# Mutating a minibinder against an Rrf2 family regulator

The target was an Rrf2 family transcriptional regulator from Pseudomonadota.

Target sequence: MLDIRFPTAMQMVLCIAKADSEGRRCTSKILADGLDANPSFVRKMMVPLTRDGIIVSTLGRCGTTRLGRPADQITLCDIYTSVIEDKPLMAGRPDVPALCVVSANACWYFKQLAKEAEQASLDVLARRTVADALREIMQRNEVHPDQRCAS

Starting binder sequence: GESDEELKEEYLQQAFAFYYFILKNKKARESLSENKEAQALLNSPKFKKDMKEYLKNQRKELEKAYKKADEDEKELIKAMIKNVEEVEKFLDEN

The two are predicted to dock like this:
Amino acid sequence: MLDIRFPTAMQMVLCIAKADSEGRRCTSKILADGLDANPSFVRKMMVPLTRDGIIVSTLGRCGTTRLGRPADQITLCDIYTSVIEDKPLMAGRPDVPALCVVSANACWYFKQLAKEAEQASLDVLARRTVADALREIMQRNEVHPDQRCAS
Amino acid sequence: GESDEELKEEYLQQAFAFYYFILKNKKARESLSENKEAQALLNSPKFKKDMKEYLKNQRKELEKAYKKADEDEKELIKAMIKNVEEVEKFLDEN
């Protein structure tokens, strides 16, 4: 099953950042409608993002959701680790019998490989901020205004 | 531009997000401690009074919403109440 928690949360935070820069309200309903996403799933992603101070929401007549800190101080890694709290995802085979040298050591080798791959991915995400991502998206939109995943 | 009360509420909402950022970020607190103009504004008795009243009202609205909320909304409201409580505590201690 595809895990869409990170891409959904990233899009949510980017939409909030854009709304903030334009002085517009951004509620959970506006986010769900704009992302064409299940409102319950959007609210579930908002929980860790709120807990970790990536977003801040208020109620009332002027209620809205804002960035909890400047866009250039939120990394994509911050978003990833907030919504993917449990350990991702390259699980080894548990309890493999030690029938040969490979079987006896495969779990250890896979775990080392998985940790290295995960860390490399986190390093990529840590080098980019919400401000960086929004700038790149806006620049692409200027060059390719059809706004699809096509080139 | 609506009423003066709406403009004040929007201003305090933005200030709430800023306080939460300061509370959670040591580098931001250190940078603020070196900015006398910002400190003078944030230490203003009127600003602190308005902010405490705003937070009290937010807590009340959140508690009302909690009673009527479904399970997903309750989890989010709990996180929001915690944010308000943390800023209230910060203001009381400073």

All structures and binding effects described here were computed, and none was measured.

## A to Q at position 17

The binder's A17, in helix 1, rested against the target's V56. Introduced into the binder, Q gave a predicted affinity that was conserved. Q17 hydrogen-bonded to and lay against target R66, perhaps trading one modest contact for another. The starting design remained the parent sequence.

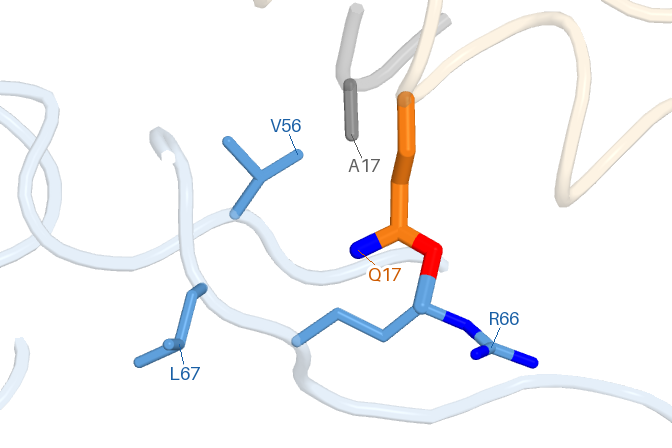
A to Q at binder position 17 near target V56, R66 and L67, with the old side chain gray, the new one orange and target residues blue. Each close-up shows one of several predicted models, with close polar atoms joined by dashes; only those that persist from model to model count as bonds in the text.

## E to L at position 61

In helix 4, the binder's E61 hydrogen-bonded to the backbone of target G60. The predicted binding outcome for L, compared with the parent sequence, was a gain. L61 packed against target L59, suggesting that covering this hydrophobic loop residue was worth more than the hydrogen bond. This mutant became the parent sequence.

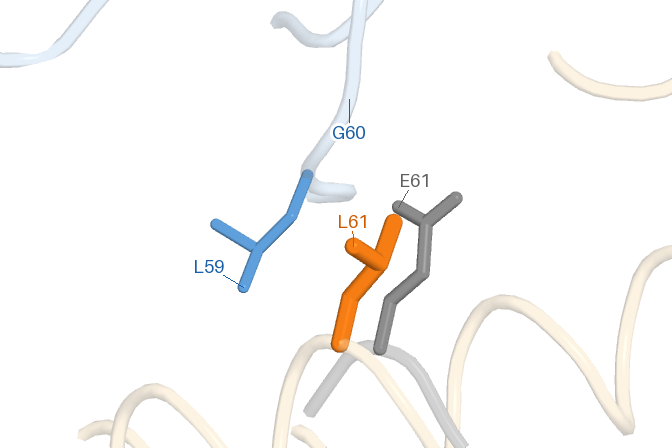
E to L at binder position 61, beside target L59 and G60.

## Q to H at position 13 and M to V at position 80

Binder Q13 hydrogen-bonded to target T58, while M80, in helix 5, lay across target S57, T58 and L59. With both mutations, the modelled association seemed to deteriorate. H13 kept the bond and touched more residues, but V80 only grazed the target. Valine may have been too short, although either mutation could have been responsible. The pair was dropped.

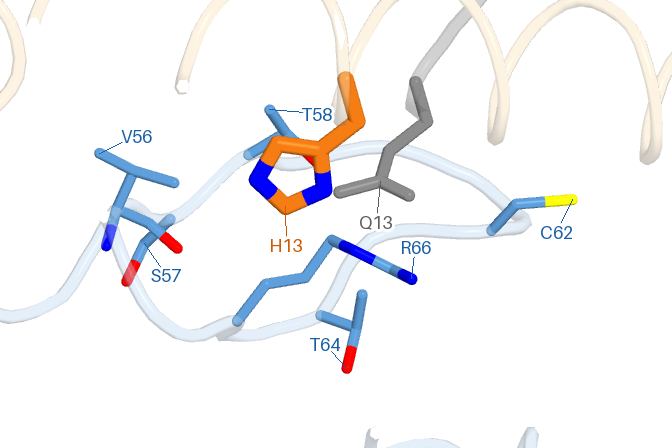
Q to H at binder position 13, with target S57, T58, T64 and R66.

## E to D at position 73 and A to Q at position 79

In helix 5, binder E73 formed a salt bridge with target R43, and A79 touched target T50. The prediction for this pair was a probable improvement. D73 kept the bridge, Q79 reached target R51 as well as T50, and binder E10 gained a bridge to target R66. Glutamine's reach may have helped, but its effect was not isolated. Both mutations entered the parent sequence.

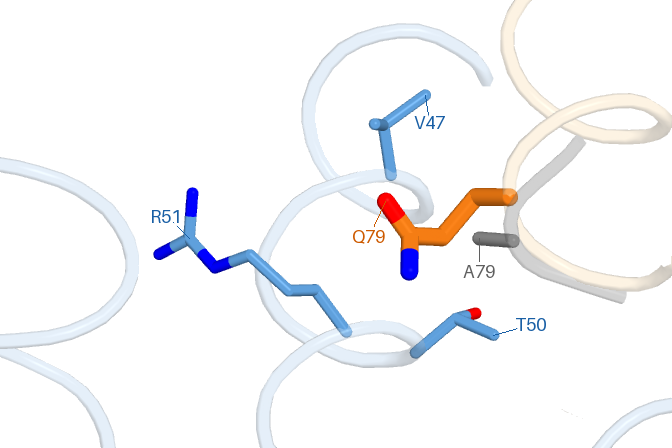
A to Q at binder position 79, facing target V47, T50 and R51.

## L to M at position 76 and Q to M at position 79

Binder L76 sat against target M46 and V47, and Q79 against T50 and R51. The two methionines pushed predicted binding sharply downward. Each kept those partners and added one, while helix 1 lost its salt bridge to target R66 and its hydrogen bond to the T64 backbone. The flexible side chains may have shifted the binder's seating. Neither was kept.

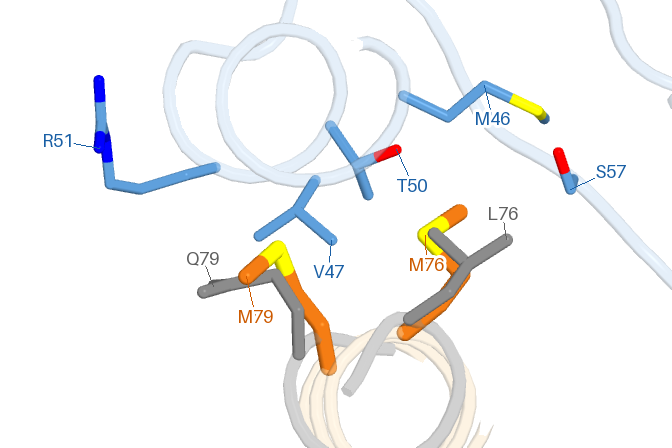
L to M at binder position 76 and Q to M at position 79, near target M46, V47, T50 and R51.

## Y to I at position 20 and L to I at position 76

Binder Y20 touched target R51 and G53 and hydrogen-bonded to the R51 backbone, while L76 covered target M46 and V47. This mutant's predicted affinity was essentially conserved. I76 kept leucine's partners, and I20 touched target V56 instead. Binder K24 took over the backbone bond, possibly compensating for tyrosine's removal. The parent sequence stood.

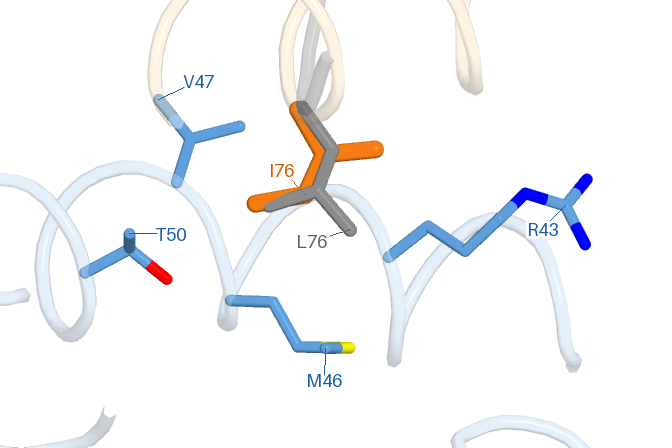
L to I at binder position 76, near target M46 and V47.

## E to D at position 10 and Q to R at position 14

Binder E10 formed a salt bridge with target R66, whereas Q14 had no consistent partner. Against the parent sequence, the computed outcome was a gain. D10 preserved the bridge, and R14 formed another with target D20 while lying against R66. The added charge pair plausibly outweighed repulsion between the arginines, though neither mutation was tested alone. Both were carried forward.

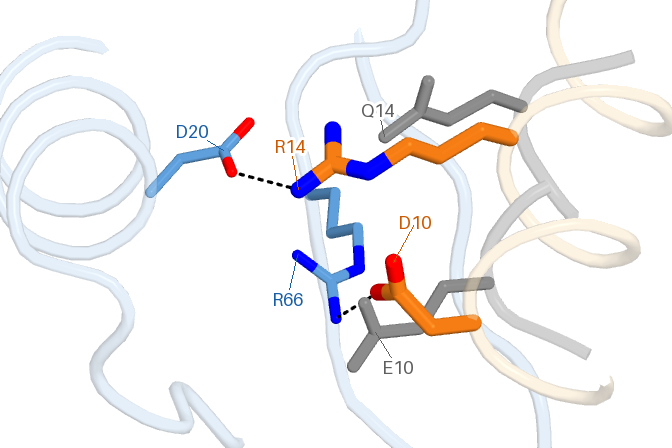
E to D at binder position 10 and Q to R at position 14, with target D20 and R66.

## E to M at position 6 and A to L at position 65

Binder E6 touched target C62, and A65, in helix 4, just brushed target L59. With these mutations, the modelled association seemed to hold. M6 still met C62. L65 packed against L59, but binder M80 lost that contact, so the coverage may merely have changed hands. The mutant was not adopted.

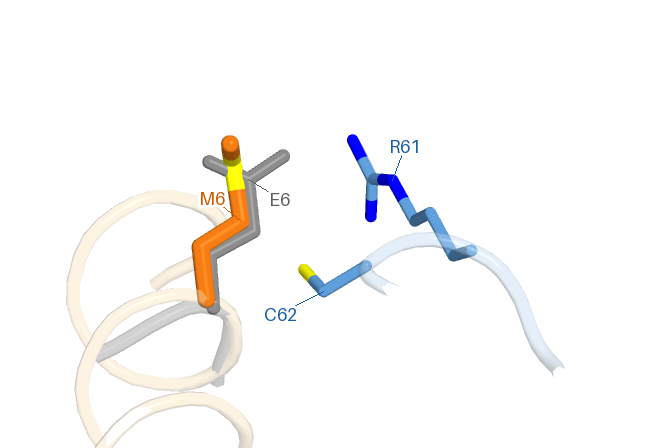
E to M at binder position 6, beside target R61 and C62.

## D to E at position 72 and L to I at position 76

Binder D72 hydrogen-bonded to target S40 and paired with R43, while L76 lay on target M46 and V47. The prediction was probably no change in binding. E72 retained both polar interactions and I76 both hydrophobic partners, as might be expected of conservative replacements. The parent sequence was retained.

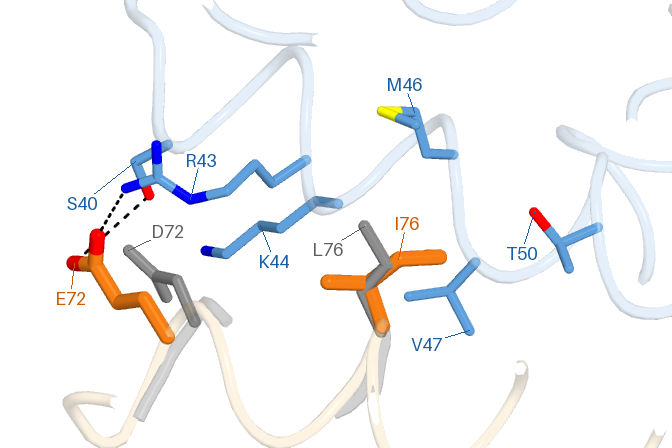
D to E at binder position 72 and L to I at position 76, with target S40, R43, M46 and V47.

## E to Y at position 9 and Q to V at position 79

Binder E9 rested on target C62, and Q79 on target T50 and R51. Together, the mutations moved predicted binding downward. Both new residues kept the same partners, although binder A17 lost target G68 and Y20 no longer packed against target R51. The contacts offered no clear explanation, and the pair was discarded.

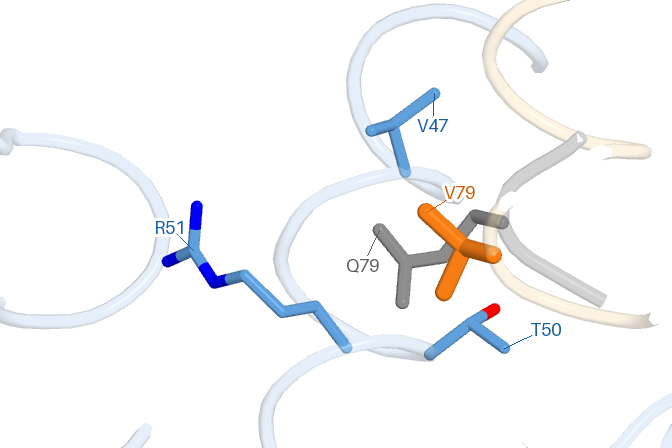
Q to V at binder position 79, near target T50 and R51.

## Y to F at position 20 and M to E at position 80

Binder Y20 bonded to the backbone of target R51, and M80 packed against target S57 and L59. Introducing F and E compromised the predicted affinity. F20 kept its packing but, lacking a hydroxyl, lost the bond, while E80 hardly reached the target. Either loss could have mattered, and neither mutation was kept.

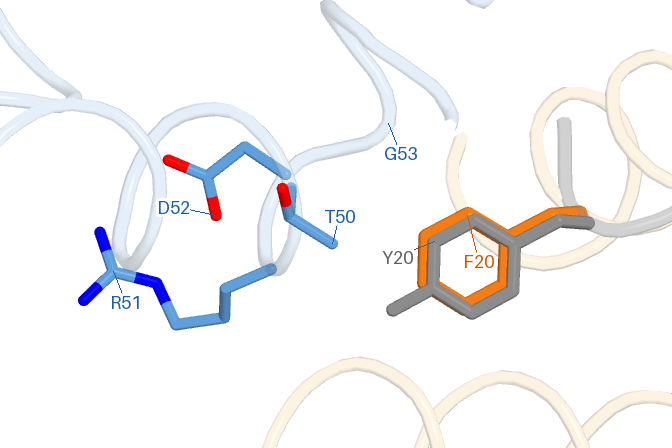
Y to F at binder position 20, beside target R51 and G53.

## R to M at position 14 and E to L at position 75

Binder R14 paired with target D20 and lay against R66, while E75 touched target V47. Relative to the parent sequence, the predicted outcome was a large loss. The mutant could not be placed reliably on the target, leaving its contacts unknown. Removing the D20 bridge may have contributed, but the parent sequence's forerunners had docked without it. The pair was rejected.

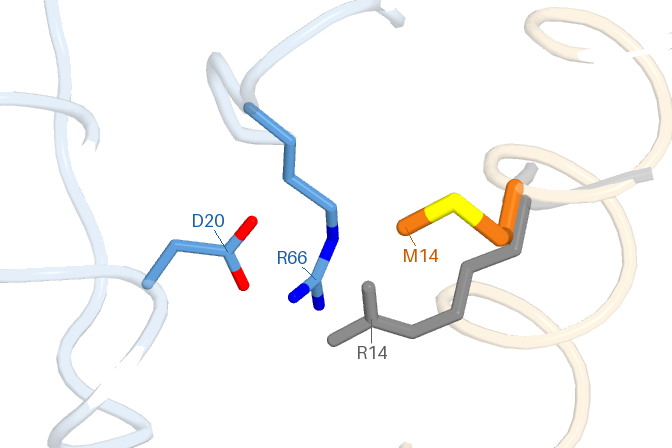
R to M at binder position 14 near target D20 and R66, with the mutant laid onto the parent sequence's pose.

## E to R at position 6 and L to Y at position 61

Binder E6 contacted target C62, and L61 target L59. With both replaced, the modelled association appeared unchanged. R6 still touched C62 despite the reversed charge, and Y61 covered L59 and G60. Position 61 seemingly accepted either an aliphatic or an aromatic side chain. The parent sequence stayed.

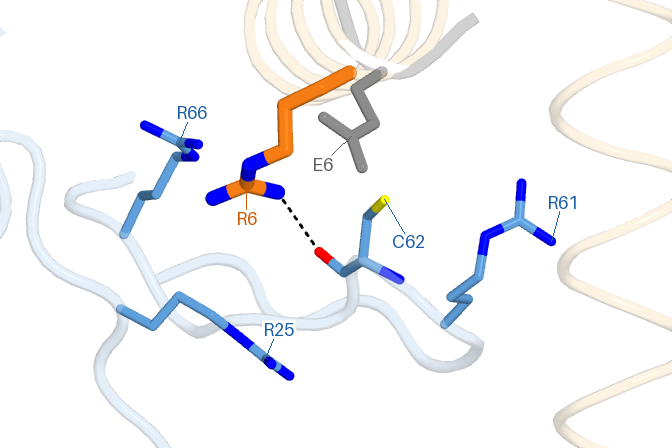
E to R at binder position 6, near target R61 and C62.

## E to D at position 9 and D to E at position 73

Binder E9 touched target C62, and D73 formed a salt bridge with target R43. The predicted effect was probably neutral. D9 scarcely reached C62, and E73 lay against R43 without the bridge, perhaps tolerated because the binder had other acids nearby. Neither mutation was carried forward.

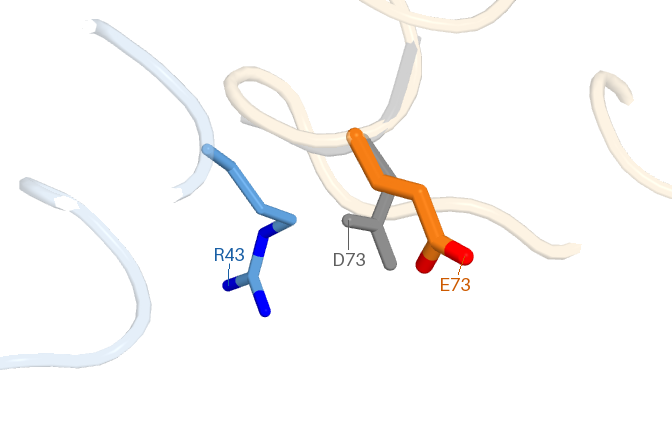
D to E at binder position 73, beside target R43.

## F to I at position 16 and Y to F at position 20

Binder F16 covered target V56 and T58, and Y20 engaged target R51 and G53. These mutations lowered predicted binding. I16 only skimmed its partners, while F20 kept G53 alone. Poorer coverage of the target's strand, the missing hydroxyl or both were likely causes. The mutant was set aside.

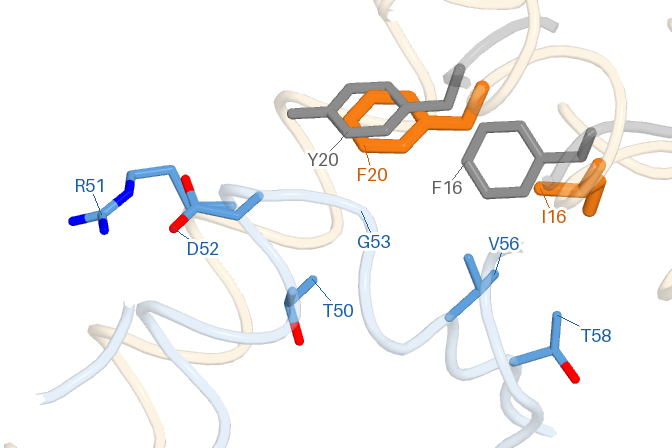
F to I at binder position 16 and Y to F at position 20, with target R51, G53, V56 and T58.

## N to Q at position 83

Binder N83, in helix 5, hydrogen-bonded to the backbone of target T50. Substituting Q left the predicted affinity about the same. Q83 added a bond to the target's I55 backbone and packed against T50 and V56, but binder Q13 and A17 lost contacts, possibly cancelling the benefit. The parent sequence was unchanged.

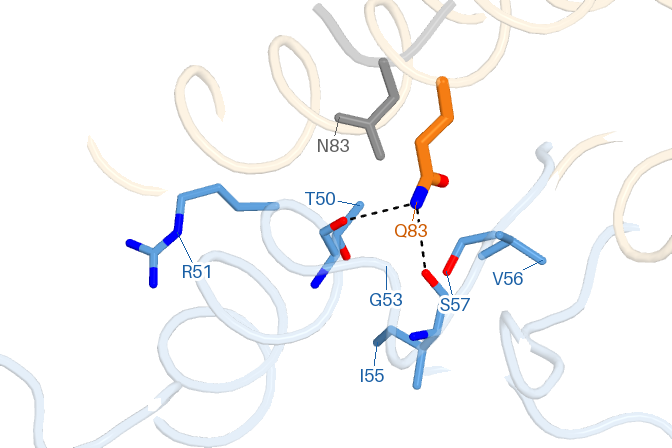
N to Q at binder position 83, near target T50, I55 and V56.

## Q to S at position 13

Binder Q13 hydrogen-bonded to target T58, R66 and the T64 backbone. For S, the computed outcome was a loss against the parent sequence. S13 kept only the R66 bond, suggesting that serine was too short to span this network. The mutation was not retained.

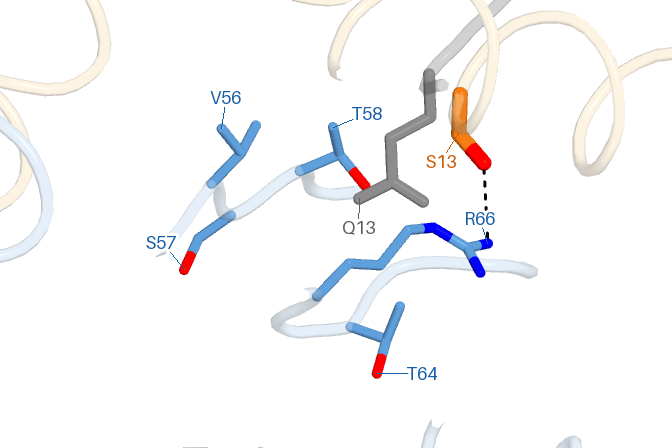
Q to S at binder position 13, with target T58, T64 and R66.

## The final design and what the predictions favored

The best design carried E to D at positions 10 and 73, Q to R at position 14, E to L at position 61 and A to Q at position 79. It was predicted to bind far better than the starting design, with a confidently modelled interface.

Final binder sequence: GESDEELKEDYLQRAFAFYYFILKNKKARESLSENKEAQALLNSPKFKKDMKEYLKNQRKLLEKAYKKADEDDKELIKQMIKNVEEVEKFLDEN

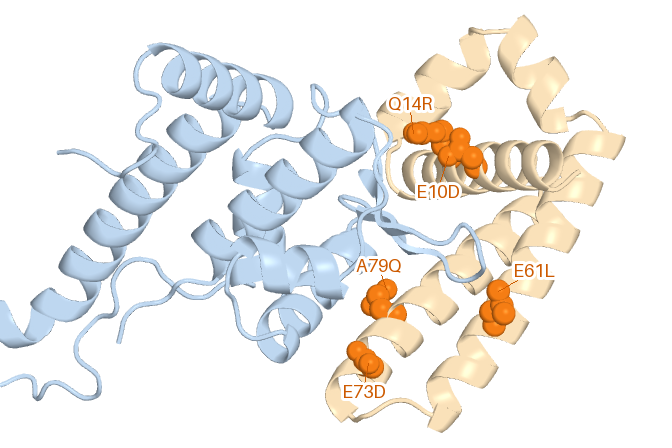
The final complex, with the target pale blue, the binder pale orange and side chains that differ from the start as orange spheres.

In binder helix 1, the predictions favored glutamine at 13 for the target's T58, T64 and R66, and an acid at 10 with arginine at 14 for target R66 and D20. F16 covered target V56 and T58, while Y20 bonded to the target's R51 backbone. In helix 4, they favored leucine or tyrosine at 61 against target L59.

Further along the binder, the preferred arrangement had acids at 70, 72 and 73 around target R43, leucine or isoleucine at 76 against target M46 and V47, glutamine at 79 beside target T50 and R51, and methionine at 80 against target S57 and L59.

The clearest change to avoid was serine at binder position 13. Evidence from paired mutations also argued against histidine at 13, isoleucine at 16, phenylalanine at 20, valine or glutamate at 80, and tyrosine at 9 with valine at 79. The largest predicted losses came from methionines at both 76 and 79, and from methionine at 14 with leucine at 75.